Biochemist: A tryptophan on a helix stands out at this site, with phenylalanines and charged side chains nearby. The target is a RelE/StbE family mRNA interferase toxin from a type II toxin-antitoxin system of an Actinomycetes bacterium, and the binder is an antibody Fv.

The target reads: MMPFKLEFLDLAFDEWCKLDSAVATRLRKKLDRRLEQPRIESQRLHGTLADCFKIRDDKSGSRVVYVIEDDEHVVLVVSVGKRADGAAYRIAEARRD

The starting design reads: VH: EVQLVESGGSVVQPGRALRLSCAASGITLKDRDMYWVRQAPGKGLEWLGYIGRKRTYRYYADSVKGRFTISRDNSKNTLYLQMNSLRIEDTAVYYCAKLESSMSSFFYAMGVWGQGTTVTVSS VL: QSVLTQPRSVSGSPGQSVTISCTGTSSKRWQNMPYSWYQQHPGKAPKFMIYDDSKRPSGVPDRFSGSKSGNTASLIISGLQAEDEADYYCSSQITYRHQVFGGGTQLTVL

Folding the sequences together gives this model.
């Protein structure tokens, strides 16, 4: 089974670039592993972000929030940081084409 | 062995159009991310744009946005660069390049390059 | 002007080591971005030399190595040989898919 392809919204990539390097290194490793099987129900978010999953860095509390685009075999990162404010809006904008 | 061969470079006048081709062998382009890069005489490398495996993932450098279009014909295993409204500063050697496939999410490098095709824009 | 700054030229003698630097304009952005390096001989296409800061593709001699500290990536060439005389480009990304190249460094082997 092929791993999922990683994609970033531009705003999420800007947030990734602001991470401390130690945090980014730890999250990069977790993200690379998650791409093999990205649908982990215990990591699903709730409410308006119920389509999203998270990867958390335990030391900093920072997290990567993503959606799975199954038909494209893509994990799309929509938010990076300690809060996911506005992630639902970002997802709606991406889905408008 | 993976090979990329560019063709279609010529001498053209400003304002004209030209289509470059990048024929691939040893791989199938359908599922590959591809770049175009150019190099003006005596200058460095300039990234021009990207086409992903999905048609919706195409990005262009500001210097060529709106004038150049990257496309792919999977039945011919060939990548194209359509160059419209050519300018003297578009004079360069044009390369296609395949991104290195990797399990790492953050590995983005041009692992295989073509030999280049030369475009000269002059009046 | 590139957001990745390389020295215009470096030189070394056969058997010595040289280091080519590549410095990003914002230390925090570039700390988290992987770098790649390309070698280009006159009239030839660039050759893929280093990826993910320090990894060598198959077929690249182990005397080529890479490292990164903060916003500065380095290509180290040990045991310098005459055929190493070439232009060297670093590359990284400014958005997820938008690559940028450094301005290039001319290595002369004296």
């Amino acid at each position: 089974m092929m791993p999922f392809k990683l994609e970033f919204l531009d705003l999420a990539f800007d947030e990734w670039c602001k991470l401390d390097s130690a945090v980014a290194t730890r999250l990069r490793k977790k993200l690379d592993r998650r791409l093999e099987q990205p649908r982990i129900e215990s990591q699903r978010l709730h409410g308006t972000l119920a389509d999203c999953f998270k990867i958390r860095d335990d030391k900093s509390g920072s997290r990567v929030v993503y959606v799975i685009e199954d038909d494209e075999h893509v994990v799309l990162v929509v938010s990076v940081g300690k809060r996911a404010d506005g992630a639902a809006y970002r997802i709606a904008e991406a889905r408008r084409d | 062995e993976v090979q990329l061969v560019e063709s279609g470079g010529s001498v053209v006048q400003p304002g004209r159009a030209l289509r470059l081709s990048c024929a691939a062998s040893g791989i199938t382009l359908k599922d590959r991310d591809m770049y175009w890069v150019r190099q003006a005489p005596g200058k460095g490398l300039e990234w021009l744009g990207y086409i992903g495996r999905k048609r919706t993932y195409r990005y262009y450098a500001d210097s060529v946005k709106g004038r150049f279009t990257i496309s792919r014909d999977n039945s011919k295993n060939t990548l194209y660069l359509q160059m419209n409204s050519l300018r003297i500063e578009d004079t360069a050697v044009y390369y296609c390049a395949k991104l290195e496939s990797s399990m790492s999410s953050f590995f983005y490098a041009m692992g295989v390059w073509g030999q280049g095709t030369t475009v000269t824009v002059s009046s | 002007q590139s957001v990745l700054t390389q020295p215009r030229s470096v030189s070394g003698s056969p058997g010595q080591s040289v280091t080519i630097s590549c410095t990003g304009t914002s230390s925090k952005r570039w700390q988290n971005m992987p770098y790649s390096w390309y070698q280009q001989h006159p009239g030839k296409a660039p050759k893929f030399m280093i990826y993910d800061d320090s990894k060598r593709p198959s077929g690249v001699p182990d005397r080529f190595s890479g490292s990164k500290s903060g916003n500065t990536a380095s290509l180290i060439i040990s045991g310098l040989q005459a055929e190493d005389e070439a232009d060297y480009y670093c590359s990284s990304q400014i958005t997820y898919r938008h690559q940028v190249f450094g301005g290039g460094t001319q290595l002369t082997v004296l």

Structural biologist: All the structures and binding outcomes we discuss are computed, and none is measured. Numbering runs sequentially along each chain. HC and LC mark the binder's heavy and light chains, and residues without either label belong to the target.

Biochemist: The first round is LC R97W, in CDR-L3. What does it do?

Structural biologist: The arginine forms a salt bridge with E7 but lies near the like charge of K5. Replacing it leaves predicted binding about level, so the starting design remains the incumbent. Tryptophan rests against E7, and HC Y50 gains a hydrogen bond to K5. Losing an attraction and a repulsion together may roughly cancel out.

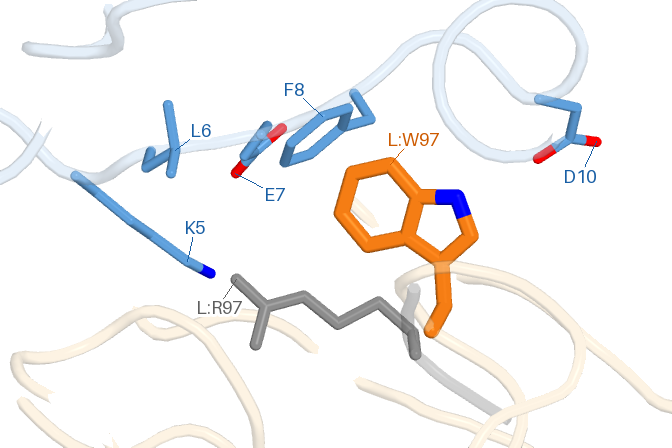
LC R97W is shown with the old side chain in gray, the new one in orange, and target residues including K5 and E7 in blue. Here and below, any dashes link polar atoms that lie close in one sampled model; the discussion ignores those that don't recur across predictions.

Biochemist: What about HC S104N, in CDR-H3?

Structural biologist: The serine only grazes R28 and D32. The prediction hardly moves, and serine stays. Asparagine lies against P3 and HC Y108 meets K5, but these contacts apparently add little.

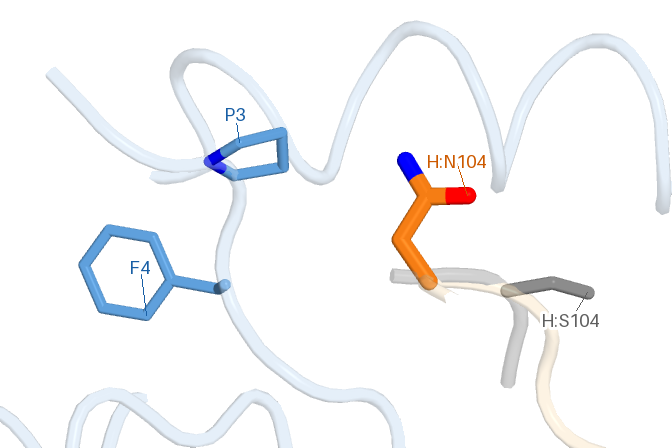
HC S104N is shown near target P3 and F4, with the old binder overlaid on the new pose.

Biochemist: And HC K54G, in CDR-H2?

Structural biologist: The lysine leans on E72. The glycine version is a better predicted binder and becomes the incumbent. Glycine itself scarcely reaches E72, but HC T56 now hydrogen-bonds to that glutamate, while HC Y57 hydrogen-bonds to E69 and contacts V74. Removing the long side chain probably lets its neighbors settle against the target.

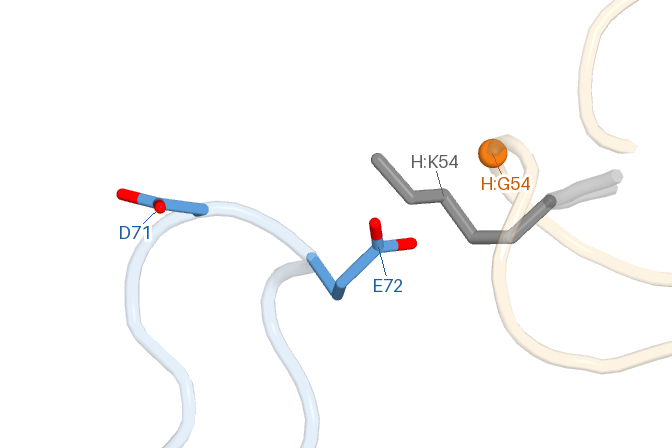
HC K54G is shown beside target D71 and E72.

Biochemist: How does HC F107W, in CDR-H3, fare?

Structural biologist: The phenylalanine just brushes R28. There is no clear predicted gain or loss, so the change is not kept. Tryptophan finds no stable contact, which suggests that the larger ring goes unused.

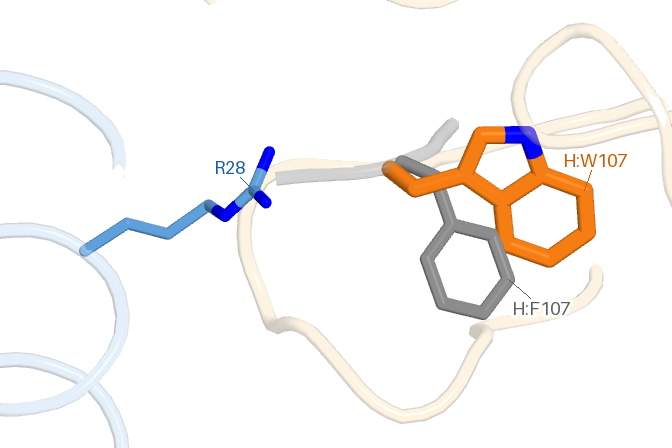
HC F107W is shown with target R28.

Biochemist: What happens with LC Q93S, in CDR-L3?

Structural biologist: The glutamine makes only glancing contact with F13. The result is a large predicted loss, and the incumbent stands. Serine has no lasting target contact, the HC Y57 bond to E69 disappears, and LC M33 leaves C17. The glutamine's own contact hardly explains so large an effect; perhaps it supports the surrounding loops.

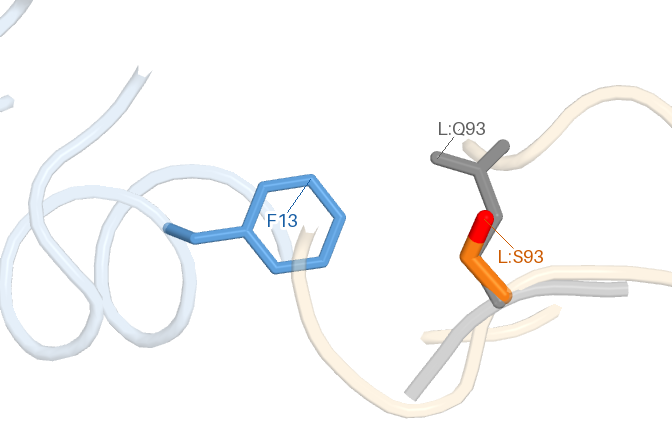
LC Q93S is shown next to target F13.

Biochemist: And HC Y57M, back in CDR-H2?

Structural biologist: The tyrosine lies across E7, E72 and V74 and hydrogen-bonds to E69. Methionine makes a poorer predicted binder and is dropped. It only skims E7, and both the HC T56 bond to E72 and the LC M33 contact with C17 go. This patch seems to suit a broad ring with a hydroxyl, and methionine offers neither.

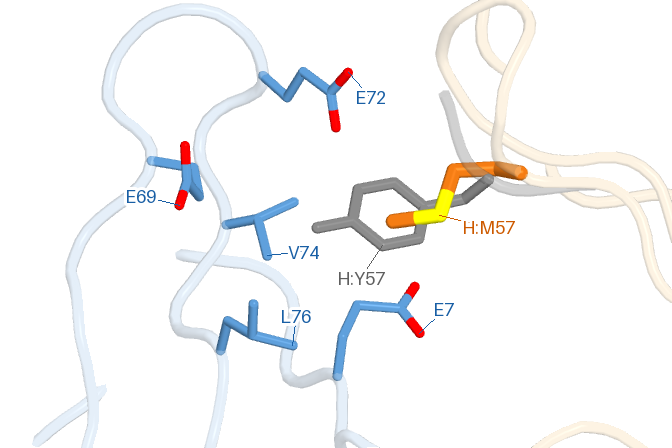
HC Y57M is shown among target E7, E69, E72 and V74.

Biochemist: What does HC Y50D do in the same loop?

Structural biologist: In the incumbent, this tyrosine hydrogen-bonds to K5. Predicted binding falls, so tyrosine stays. Aspartate holds no steady contact, and LC M33 loses C17, although HC D31 picks up M2. An acid might be expected to pair with K5, but this one is probably too short to reach.

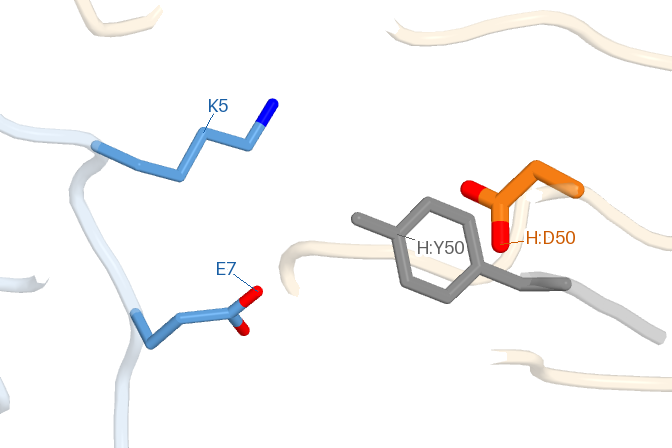
HC Y50D is shown with target K5 and E7.

Biochemist: How about LC R29G, in CDR-L1?

Structural biologist: The arginine forms a salt bridge with D14 and rests on C17. This round brings a predicted loss, and the incumbent holds. Glycine keeps only a faint contact with C17. LC K28 also loses its contact with K18 and its salt bridge to D20, while LC Y96 trades packing against L6 for a hydrogen bond to E7. The arginine likely helps anchor its loop along this helix.

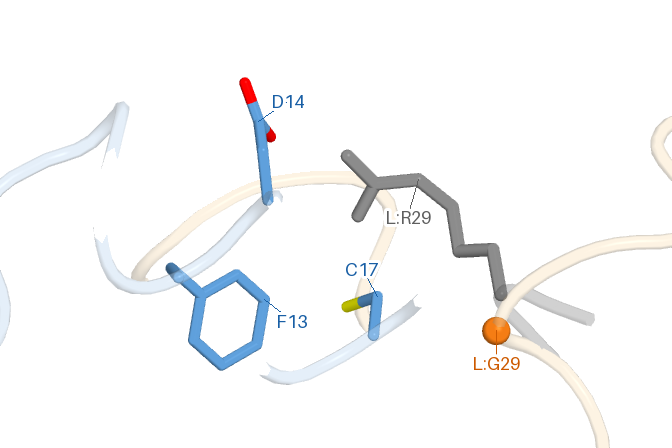
LC R29G is shown alongside target F13, D14 and C17.

Biochemist: What follows from HC G54A?

Structural biologist: The glycine sits at the fringe of E72. The two designs are predicted to bind about equally, so glycine is retained. Alanine lightly touches E72 and V74, the HC R55 backbone hydrogen-bonds to E72, and HC Y59 bonds to E7. The earlier gain therefore seems to reflect small size more than glycine's special flexibility.

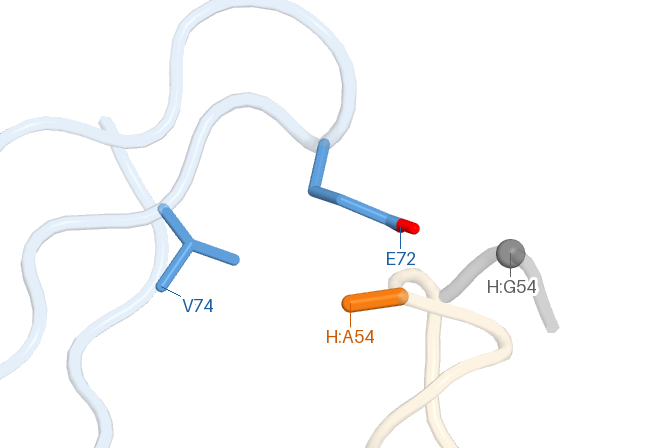
HC G54A is shown near target E72 and V74.

Biochemist: And nearby HC G52Q?

Structural biologist: That glycine makes marginal contact with K5. Glutamine gives a far poorer predicted binder and is discarded. The complex cannot be placed reliably, so there are no new contacts to interpret. The position may lack room for glutamine or need a backbone shape that favors glycine.

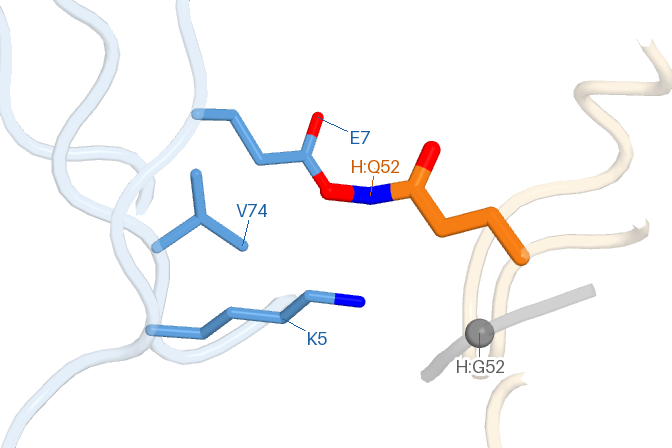
HC G52Q is shown with target K5, E7 and V74.

Biochemist: What about HC F106T, in CDR-H3?

Structural biologist: The phenylalanine nestles among L6, F8, R28, L31 and the helix tryptophan, W16. The change is a predicted loss, so the ring stays. Threonine reaches only L6, and is presumably too small and polar to fill this largely hydrophobic pocket.

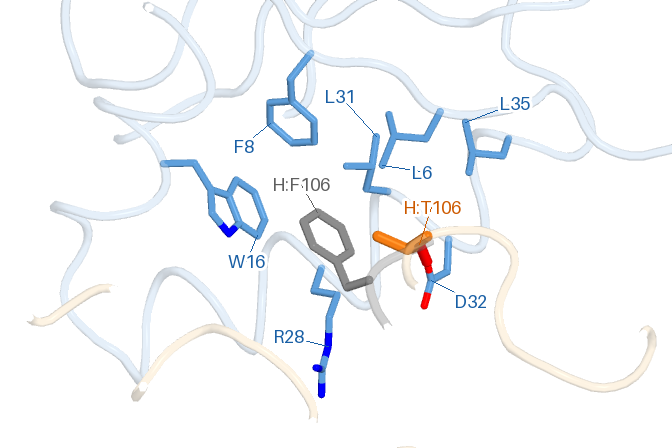
HC F106T is shown amid target L6, F8, W16, R28 and L31.

Biochemist: And HC F107Y, next door?

Structural biologist: This phenylalanine still does little beyond grazing R28. Tyrosine yields a predicted gain and joins the incumbent. It hydrogen-bonds to W16, while LC Y96 loses its bond to the L6 backbone. Since tryptophan made no real difference here, the hydroxyl is a likelier explanation than added bulk.

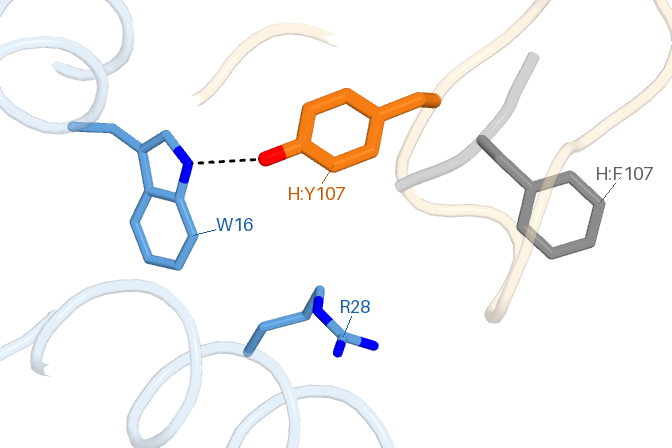
HC F107Y is shown beside target W16 and R28.

Biochemist: How does HC D33L, in CDR-H1, turn out?

Structural biologist: The aspartate pairs with K5 in a salt bridge. The leucine design is a poorer predicted binder and is set aside. Leucine finds no stable partner, and hydrogen bonds from HC R53 to the H73 backbone and LC R97 to the L6 backbone vanish. New ones link HC S105 to D32, LC Y96 to the L6 backbone and LC R97 to the F8 backbone, apparently without compensating. A hydrophobic side chain may fit badly beside the charge of K5.

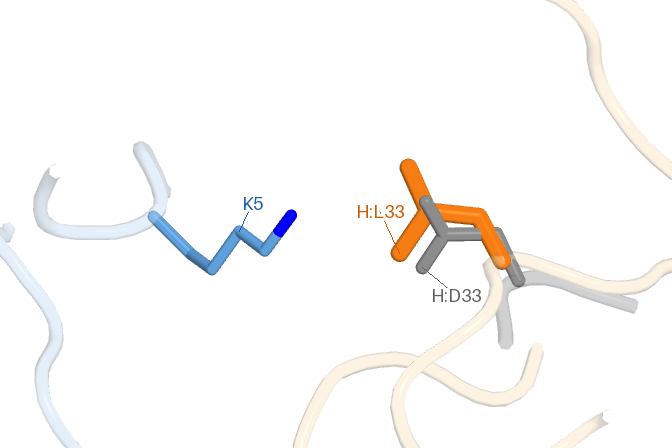
HC D33L is shown with target K5.

Biochemist: What does LC R29Y do?

Structural biologist: The arginine again has its D14 salt bridge and C17 contact. The predicted loss is large, and arginine remains. Tyrosine still lies against C17 but cannot supply the salt bridge. Together with the glycine result, this points to charge as the useful feature, though the contacts do not explain why tyrosine costs more.

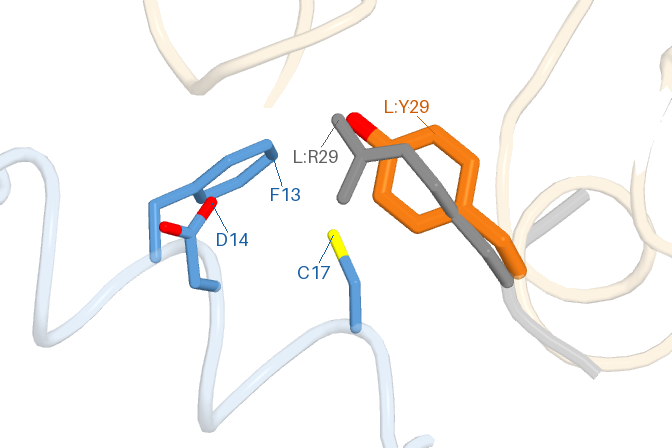
LC R29Y is shown near target F13, D14 and C17.

Biochemist: And LC Y96A, in CDR-L3?

Structural biologist: The tyrosine spreads over L6, E7, F8 and F13. Alanine makes a better predicted binder and is carried forward. It keeps contact with F8 and F13 while the heavy-chain contacts rearrange. HC Y50 settles against K5 and HC Y57 against E69. HC R53 leaves K5 and switches its hydrogen bond from the backbone of H73 to that of P3, and HC D33 loses its K5 salt bridge. Removing the ring may let the whole Fv sit more comfortably.

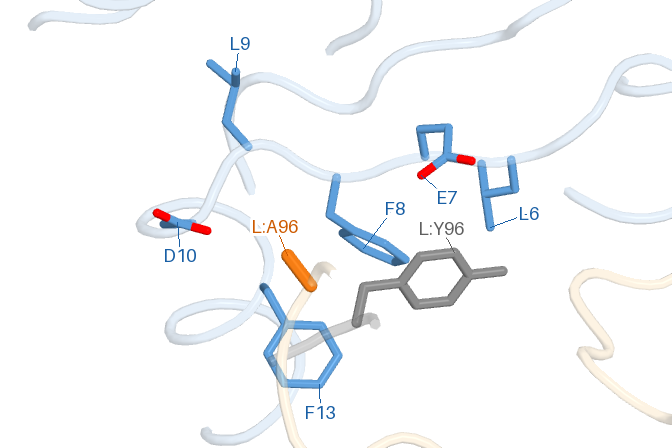
LC Y96A is shown with target L6, E7, F8 and F13.

Biochemist: Which design comes out best overall?

Structural biologist: The one combining HC K54G, HC F107Y and LC Y96A. It is a far better predicted binder than the start, and its interface is modelled with confidence.

Its sequence is: VH: EVQLVESGGSVVQPGRALRLSCAASGITLKDRDMYWVRQAPGKGLEWLGYIGRGRTYRYYADSVKGRFTISRDNSKNTLYLQMNSLRIEDTAVYYCAKLESSMSSFYYAMGVWGQGTTVTVSS VL: QSVLTQPRSVSGSPGQSVTISCTGTSSKRWQNMPYSWYQQHPGKAPKFMIYDDSKRPSGVPDRFSGSKSGNTASLIISGLQAEDEADYYCSSQITARHQVFGGGTQLTVL

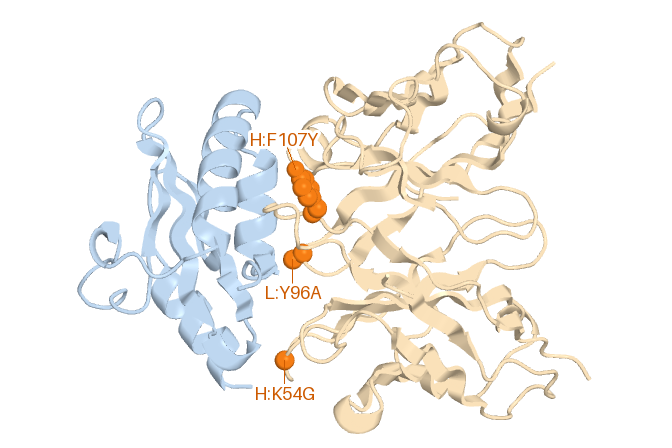
The whole final complex is shown with the target in pale blue, the binder in pale orange, and side chains that differ from the start as orange spheres.

Biochemist: So what does this target want from a binder?

Structural biologist: The predictions favor a large hydrophobic ring at HC 106 for the pocket around L6, F8 and W16, and a positive arginine at LC 29 facing D14. They favor tyrosines at HC 57, across E7, E69, E72 and V74, and at HC 50, reaching K5 and E7. Tyrosine is also preferred at HC 107 and aspartate over leucine at HC 33, although their bonds to W16 and K5 are not evident in the final complex.

Small residues are favored at HC 52, HC 54 and LC 96, probably because they let neighboring residues engage, so bulk is best avoided there. The predictions also argue against giving up the rings at HC 50, HC 57 and HC 106, neutralizing LC 29, or shortening LC Q93 to serine, however minor its direct contact first appears.